Editing a nanobody against a bacterial Rieske protein

The starting design was a 121-residue nanobody, modelled with all three of its binding loops (CDR1, CDR2 and CDR3) against a bacterial Rieske (2Fe-2S) protein.

Target: MGEFIKAINKSDVPANEGRVIEVKGKQIALFNVEGKICAIDNICVHRGGPLGEGSLDGTIVTCPWHGWQYDVTTGVSPVNPAAKVQTFPCKVEGNDILVEV

Starting nanobody: QVQLQESGGGLEQPGGSLRLSCATSGVFSELLNMGWYRQAPGKQRELVATFYVDFPPQYADFVEGRFTISRDNAKNTVYLQMNGLRPEDTAVYYCHAILRGPDGRRAGNYWGQGTQVTVSS

Modelled complex:
């Protein structure tokens, strides 16, 4: 229904790392979870910290500001199920990571 | 160099109690979160209880009111009072902290070496 838009080169997102990108004015955090690309809202629910700059341990990202955590595959906090961020569909075509906002 | 030191594990009978302690030492700028996870053989590590900054203490559903987390901020120490112990509580219990190192840049995860809790069947 929506449109997939190129966000970044796959080669620019090393395994177990995240990146902050912007698509249609929305800040998105992309993560490379052992080869699988996951996309979530970049804005931490707590105070807006940039989740794409957080450390990734397995599927769990830690917000760099105050340490709130989210599972990047679901957007849901492993500690507080009511704390969640939006996830976005994404796909890889060649060296392109595409995201639907 | 941050170290998390657990103590208080051991062998207990069903219905018994244990109190775990974890002291955080070393050089760091800000201690943000402290809590406890556990891992039984062949299972994934799972949350037991934790303090998050600006959020009430959280407990896993399986705790069912039997455990209480508390902290002494002056000593950078977190405690887990475990009452009503059951054989399924048998696991290695790991202290977990989220803190900033001395450079103050970004929050990171730190883990203790774990303390064994064994509840006889």
């Amino acid at each position: 229904m929506g449109e997939f838009i190129k966000a970044i080169n796959k080669s620019d997102v090393p395994a177990n790392e995240g990146r902050v990108i912007e698509v249609k004015g929305k800040q998105i955090a992309l993560f490379n979870v052992e080869g699988k690309i996951c996309a979530i809202d970049n804005i931490c629910v707590h105070r807006g910290g940039p989740l794409g700059e957080g450390s990734l341990d397995g599927t769990i990202v830690t917000c760099p500001w105050h340490g709130w955590q989210y599972d990047v595959t679901t957007g849901v906090s492993p500690v507080n199920p009511a704390a969640k961020v939006q996830t976005f569909p994404c796909k890889v075509e060649g060296n392109d990571i595409l995201v639907e906002v | 160099q941050v170290q998390l030191q657990e103590s208080g594990g051991g062998l207990e009978q069903p219905g018994g109690s244990l109190r775990l302690s974890c002291a955080t030492s070393g050089v760091f700028s800000e201690l943000l979160n402290m809590g406890w996870y556990r891992q039984a053989p062949g299972k994934q590590r799972e949350l037991v209880a934790t303090f998050y900054v600006d959020f009430p203490p959280q407990y896993a559903d399986f705790v069912e009111g039997r455990f209480t987390i508390s902290r002494d901020n002056a000593k950078n120490t977190v405690y887990l009072q475990m009452n009503g112990l059951r054989p399924e509580d048998t696991a290695v219990y790991y202290c977990h902290a989220i803190l900033r190192g001395p450079d103050g840049r970004r929050a990171g995860n730190y883990w203790g070496q774990g303390t064994q809790v064994t509840v006889s069947s």

Numbering is sequential along each chain and follows no antibody scheme. CDR1 sat at the target's His66 and Gly67. CDR2 covered the target's Trp68 and Val79, with the binder's Asp54 forming a salt bridge to the target's Arg47. CDR3 lay across the target's Thr62, Pro64, Trp65 and Gln69.

Nothing here was measured: the structures were predicted, and each outcome reflects how a model judged the interface. Every candidate was made from, and compared with, the best design so far, called the reference.

1. The first candidate combined p.Tyr52Phe and p.Gln58Ile in CDR2 with p.Ile98Val in CDR3. Tyr52 had packed on the target's Trp68 and Val79 and hydrogen-bonded to its Gln69 backbone. Gln58 had touched the target's Val79, and Ile98 its Thr62, Gly67 and Gln69. The candidate ranked better and became the reference. Phe52 kept the packing without the hydrogen bond, Ile58 met the target's Asn80, and Val98 retained its Gln69. The binder's framework residues Tyr37 and Leu47 gained contacts with the target's Pro78 and Pro81, though binder Val53 and Asp54 lost some. A less polar CDR2 may have suited this hydrophobic patch, but no edit was isolated.

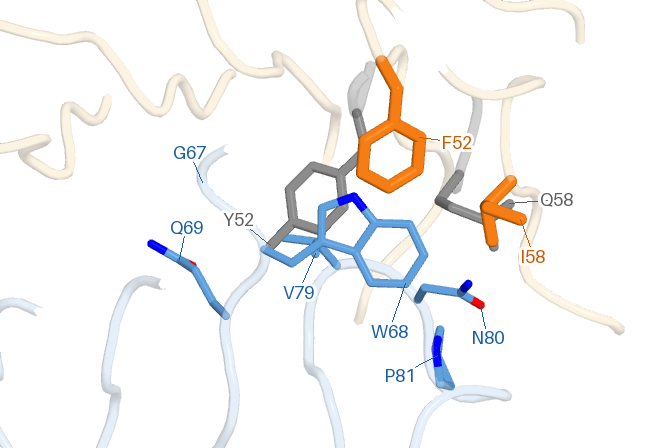
p.Tyr52Phe and p.Gln58Ile, with old side chains gray, new ones orange and target residues, including Trp68, Val79 and Asn80, blue. Only one of the repeated predictions is pictured each time, with dashes for its possible hydrogen bonds; only those that persist from model to model count as bonds in the text.

2. Next came p.Gly104Ser, p.Arg105Ser and p.Asn109Pro, all in CDR3. Only Asn109 had held a steady contact, a hydrogen bond to the target's Gln69. The predicted loss was large, and the model could not place the binder reliably. The loop's shape may have changed, though the responsible edit was unclear.

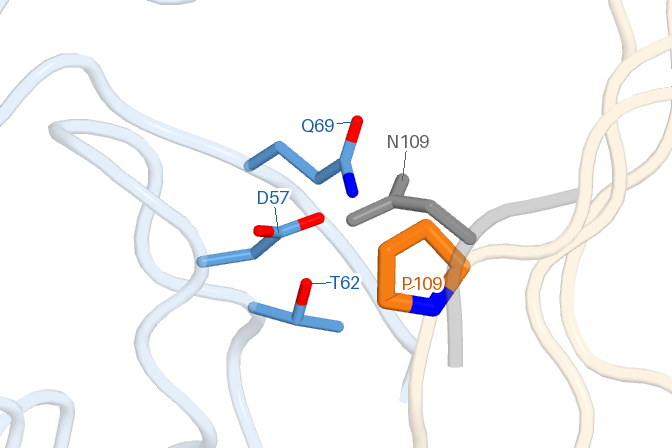
p.Asn109Pro beside the target's Asp57, Thr62 and Gln69.

3. This candidate carried p.Phe52Gly, p.Asp54Arg and p.Asn109Trp. Phe52 had rested on the target's Trp68 and Val79, Asp54 had grazed its His46, Arg47 and His66, and Asn109 had bonded to its Gln69. It ranked far worse, with no dependable pose. Removing a packing ring and putting a positive charge near the target's Arg47 were both plausible causes.

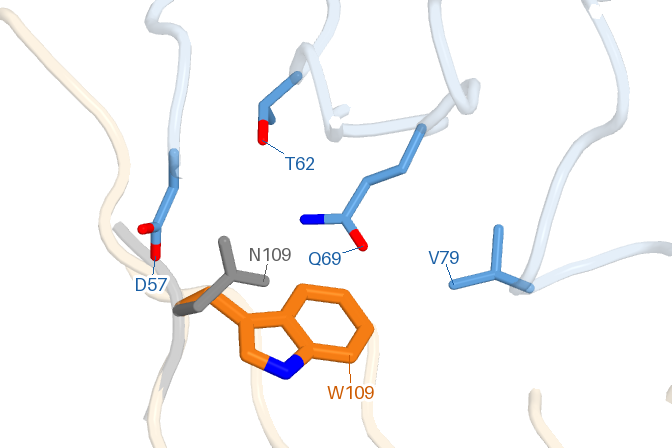
p.Asn109Trp overlaid on the reference pose, near the target's Thr62 and Gln69.

4. All three loops changed with p.Leu32Phe, p.Phe55Gly and p.Arg106Lys. In CDR1, Leu32 had packed on the target's His66 and Gly67; in CDR2, Phe55 on its His46 and Trp68; and in CDR3, Arg106 on its Ser55, while bonding to its Gly54 backbone. By the model, this candidate was less likely to bind. Phe32 kept only the target's His66, Gly55 made no lasting contact, and Lys106 shifted to the target's Glu53 and Pro64. CDR3 gained contacts, but binder Asn33, Tyr37 and Leu47 lost theirs, suggesting a less favorable seating.

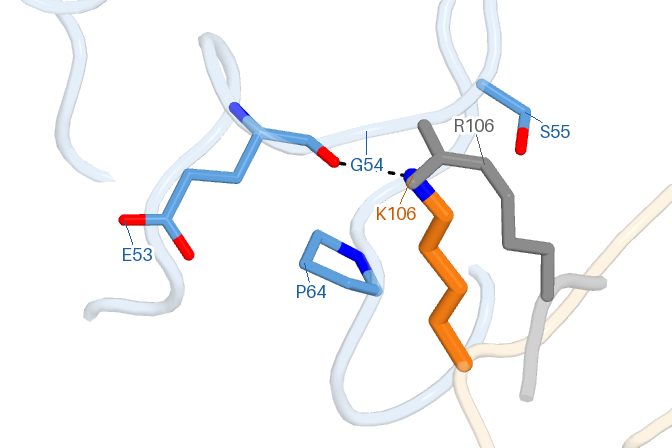
p.Arg106Lys with the target's Glu53, Gly54, Ser55 and Pro64.

5. The edits here were p.Phe52Val, p.Asp54Glu and p.Arg100Gly. Phe52 had covered the target's Trp68 and Val79, Asp54 had lain near its Arg47, and Arg100 in CDR3 had hydrogen-bonded to its Pro64 and Trp65 backbone. A large predicted loss followed, leaving the placement uncertain. Keeping the negative charge was not enough, perhaps because the other edits removed both a ring and a long hydrogen-bond donor.

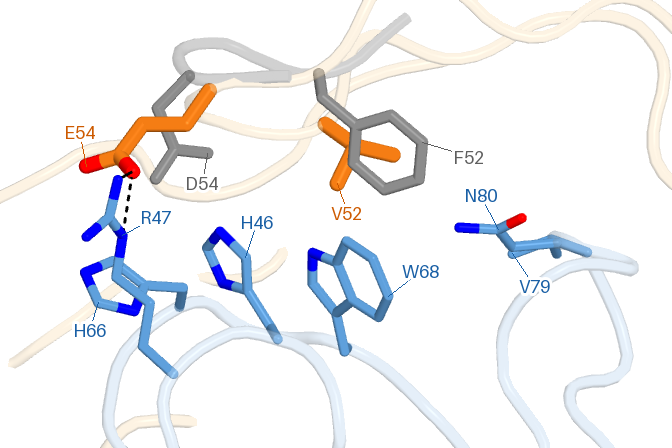
p.Asp54Glu and p.Phe52Val near the target's Arg47, Trp68 and Val79.

6. Another candidate joined p.Leu32Ala, p.Asp54Asn and p.Phe55Leu. Leu32 had leaned on the target's His66 and Gly67, Asp54 had brushed its Arg47, and Phe55 had packed on its His46 and Trp68. It ranked much worse and found no convincing pose. Smaller hydrophobic side chains or the missing charge could have been responsible.

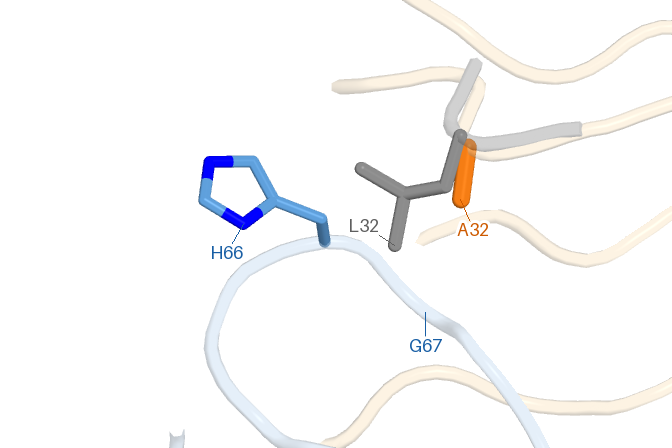
p.Leu32Ala overlaid on the reference pose, by the target's His66 and Gly67.

7. With p.Phe55Glu, p.Arg100Trp and p.Ala107Val, the changes spanned CDR2 and CDR3. Phe55 had lain against the target's His46 and Trp68, Arg100 had bonded to its Pro64 and Trp65, and Ala107's backbone to its Ser55. The model found binding far less likely and offered no reliable arrangement. Glutamate probably suited the aromatic patch poorly, and tryptophan may have been unable to reproduce arginine's bonds.

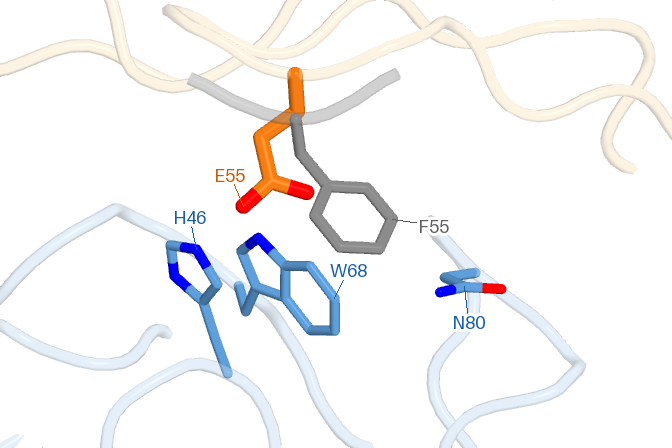
p.Phe55Glu overlaid on the reference pose, near the target's His46, Trp68 and Asn80.

8. Then p.Phe52Thr was combined with p.Arg106Lys and p.Asn109Pro. The old residues had contacted, respectively, the target's Trp68 and Val79, its Gly54 and Ser55, and its Gln69. The ranking fell steeply, and no pose could be trusted. Threonine offers much less packing surface than phenylalanine, but its share of the loss was unknown.

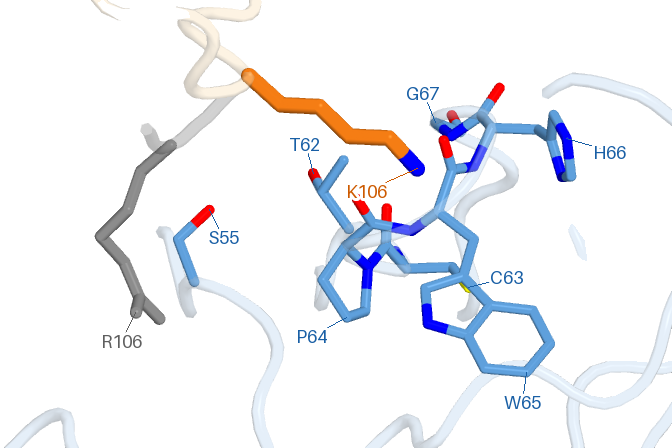
p.Arg106Lys overlaid on the reference pose, near the target's Ser55, Pro64 and Trp65.

9. A single CDR2 edit, p.Asp54Asn, replaced a residue that had only skimmed the target's His46, Arg47 and His66. The predicted loss was large, with the binder no longer clearly placed. Asparagine has nearly the same shape but no charge, so attraction to the target's Arg47 may have mattered more than the light contact suggested. This edit alone could have accounted for candidate 6.

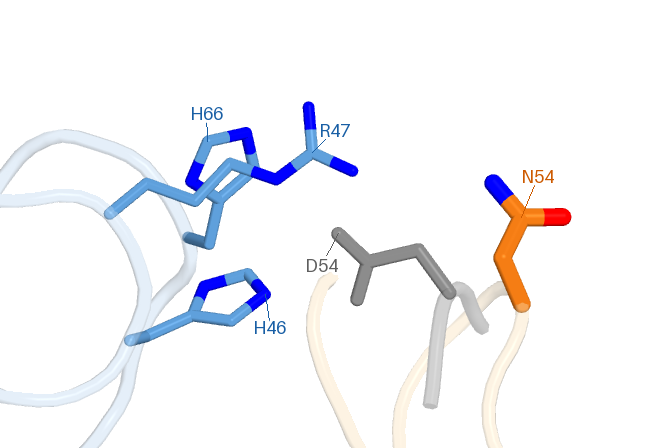
p.Asp54Asn beside the target's His46, Arg47 and His66.

10. This candidate brought together p.Phe52Trp, p.Ile58Ser and p.Arg106His. Phe52 had packed on the target's Trp68 and Val79, Ile58 on its Asn80, and Arg106 on its Ser55. It ranked far worse, without a credible pose. The larger ring may have crowded its site, while the other edits shortened side chains that had reached the target.

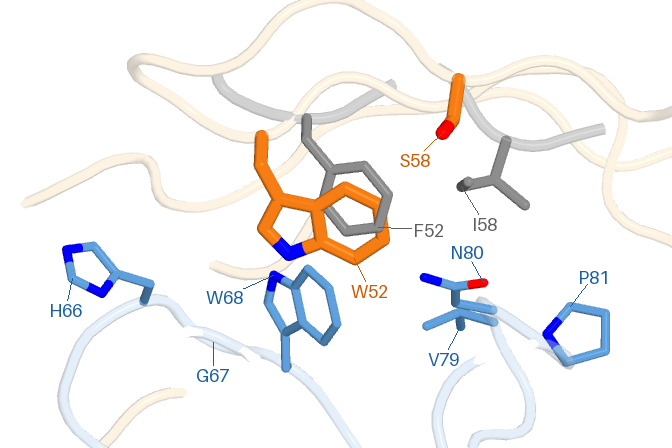
p.Phe52Trp and p.Ile58Ser near the target's Trp68, Val79 and Asn80.

11. CDR3 received p.Gly101Leu, p.Gly108Leu and p.Asn109Pro. Neither glycine had touched the target steadily, and Asn109 had hydrogen-bonded to its Gln69. By the model, the candidate was more likely to bind, and it became the reference. Leu101 made no steady contact, Leu108 grazed the target's Ser55, and Pro109 its Thr62 and Gln69. Binder His96 now bonded to the target's Gln69, binder Val98 packed on its Gly67, and binder Asp54 formed a salt bridge with its Arg47, while binder Ala107 lost its hydrogen bond. Replacing glycines and adding proline may have stiffened the loop usefully. Proline had also appeared in candidates 2 and 8, so its companions evidently mattered.

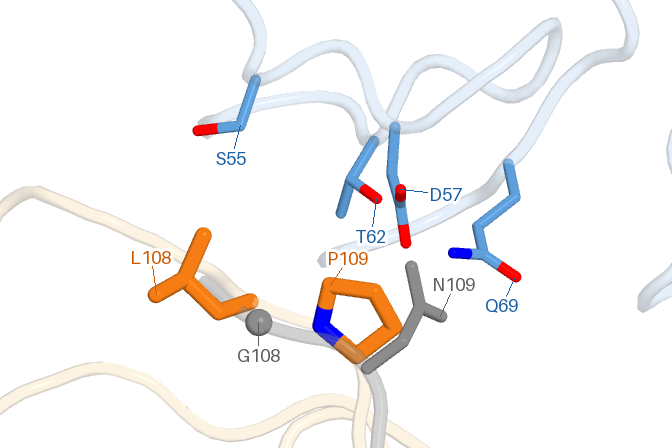
p.Asn109Pro and p.Gly108Leu near the target's Ser55, Thr62 and Gln69.

12. The lone edit p.Pro57Thr changed a CDR2 residue with no steady target contact. It gave a predicted gain and was carried into the reference. Thr57 also stayed clear of the target, so contacts did not explain the result. A freer backbone might have helped the loop settle.

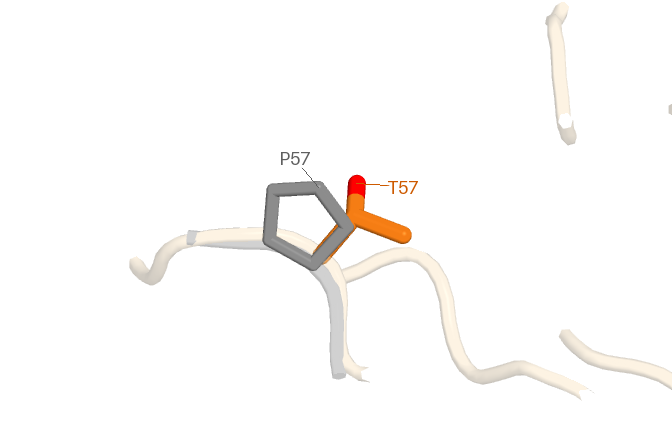
p.Pro57Thr, with no target residue close enough to draw.

13. The next set was p.Leu32Arg, p.Asp54Ser and p.Arg100Gly. Leu32 had packed on the target's His66 and Gly67, Asp54 was again only brushing its Arg47, and Arg100 had bonded to its Pro64 and Trp65. The candidate ranked far worse and lacked a settled pose. Losing the aspartate's charge was a likely contributor, though the other edits also replaced contact residues.

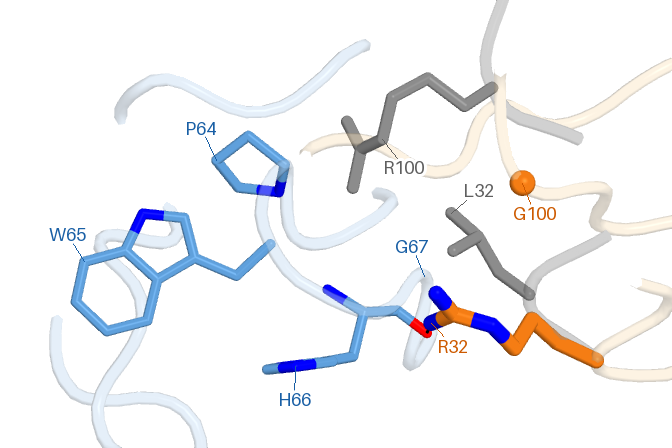
p.Leu32Arg and p.Arg100Gly along the target's Pro64, Trp65, His66 and Gly67.

14. Each loop took a tyrosine through p.Leu32Tyr, p.Asp54Tyr and p.Ala107Tyr. Leu32 had met the target's His66 and Gly67, while Asp54 had lightly touched the area around its Arg47, and Ala107 that around its Pro64. Predicted binding became far less likely, with no clear placement. The rings may have been too bulky, and the negative charge was again gone.

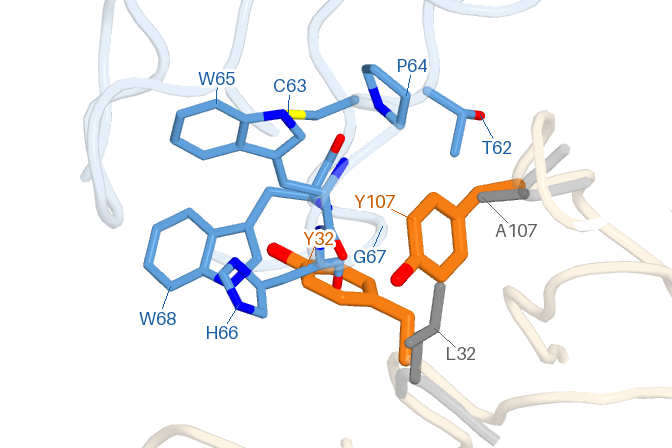
p.Leu32Tyr and p.Ala107Tyr overlaid on the reference pose, near the target's Pro64, His66 and Gly67.

15. This candidate paired p.Asn33Tyr in CDR1 with p.Ala107Lys and p.Pro109Arg in CDR3. Asn33 had hydrogen-bonded to the target's Gly67 backbone, and the other two had skimmed the surface around its Thr62. The result was a large predicted loss and an unresolved pose. All three replacements were larger and may not have fitted.

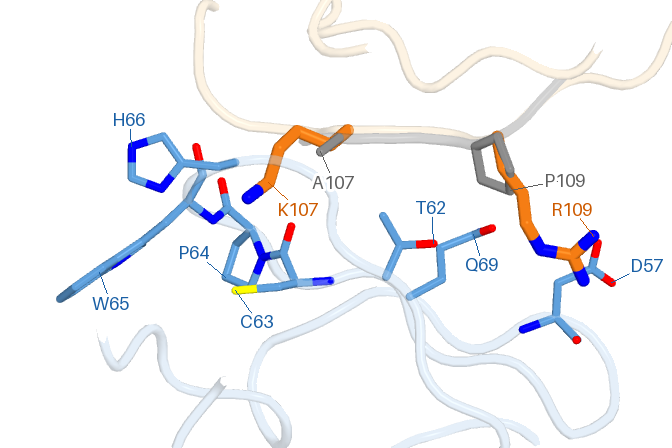
p.Ala107Lys and p.Pro109Arg overlaid on the reference pose, near the target's Thr62, Pro64 and Gln69.

16. Within CDR2, p.Phe52Leu, p.Phe55Ile and p.Ile58Leu exchanged hydrophobic side chains. Both phenylalanines had packed on the target's Trp68, Phe52 also on its Val79, and Ile58 on its Asn80. The candidate ranked far worse. Leu52 and Ile55 still reached the target's Trp68, and Leu58 moved to its Val79. Despite some new contacts elsewhere, binder Tyr37 and Leu47 lost the target's Pro78 and Pro81. Side-chain shape, beyond hydrophobicity alone, seemed to matter.

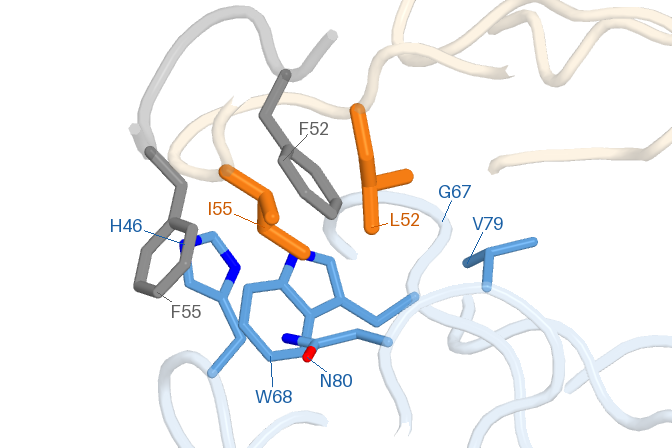
p.Phe52Leu and p.Phe55Ile near the target's Trp68, Val79 and Asn80.

17. On its own, p.Pro109Val altered a CDR3 residue in light contact with the target's Thr62 and Gln69. The model rated it far less likely to bind. Val109 grazed the same residues, but binder Val98 lost the target's Gln69, and binder Leu47 replaced Thr50 against the target's Val79. Proline's backbone constraint had probably helped position this version of the loop.

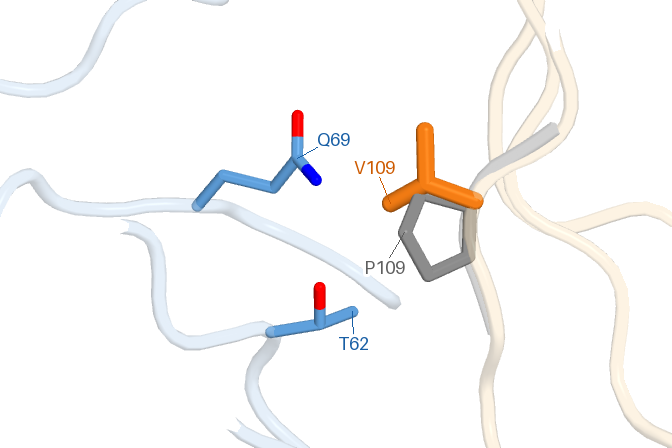
p.Pro109Val beside the target's Thr62 and Gln69.

18. The edits p.Phe52His, p.Phe55Pro and p.Leu108Ile replaced both rings on the target's Trp68 and a residue grazing its Ser55. The predicted loss was large, and no reliable pose emerged. A polar ring and a backbone-restricting proline may have disturbed CDR2's packing, though neither was tested alone.

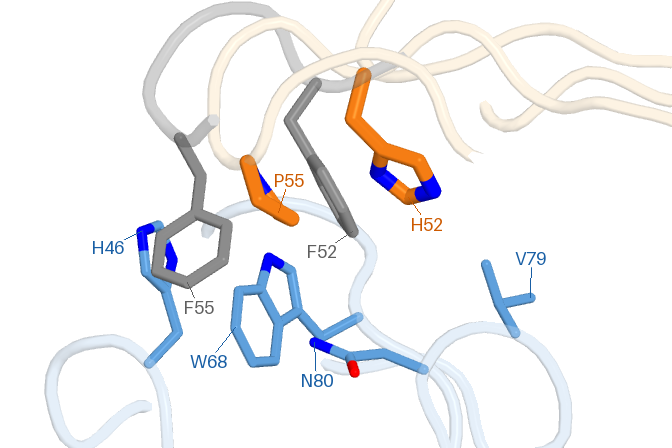
p.Phe52His and p.Phe55Pro near the target's His46, Trp68 and Val79.

The best design was candidate 12, carrying p.Tyr52Phe, p.Pro57Thr, p.Gln58Ile, p.Ile98Val, p.Gly101Leu, p.Gly108Leu and p.Asn109Pro. It ranked far better than the start, although its predicted interface was only moderately confident.

Final nanobody: QVQLQESGGGLEQPGGSLRLSCATSGVFSELLNMGWYRQAPGKQRELVATFFVDFPTIYADFVEGRFTISRDNAKNTVYLQMNGLRPEDTAVYYCHAVLRLPDGRRALPYWGQGTQVTVSS

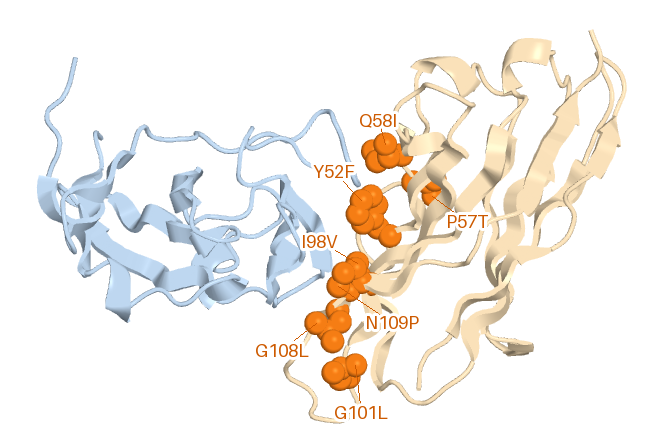
The final complex, with the target pale blue, the binder pale orange and side chains that differ from the start as orange spheres.

The predictions favored hydrophobic cover over the target's Trp68 and its Val79 to Pro81 stretch, supplied by the binder's Phe52, Phe55, Ile58, Leu47 and Thr50. Beside that patch, the binder's Leu32 packed on the target's His66 and Gly67, and its Val98 on the target's Thr62, Gly67 and Gln69. Polar binder side chains served as anchors: Asn33, Tyr37 and Arg100 bonded to the target's backbone, and His96 to its Gln69. Every candidate that replaced Phe52, Phe55, Leu32 or Arg100 ranked worse, though always with other edits present.

The clearest preferences came from single edits at binder positions with little or no contact: aspartate over asparagine at 54, near the target's Arg47; threonine over proline at 57; and proline over valine at 109, in the loop carrying Leu101 and Leu108. The predictions argued against neutralizing Asp54, giving up that proline or replacing the CDR2 phenylalanines, and against assuming that a lightly touching residue was free to change.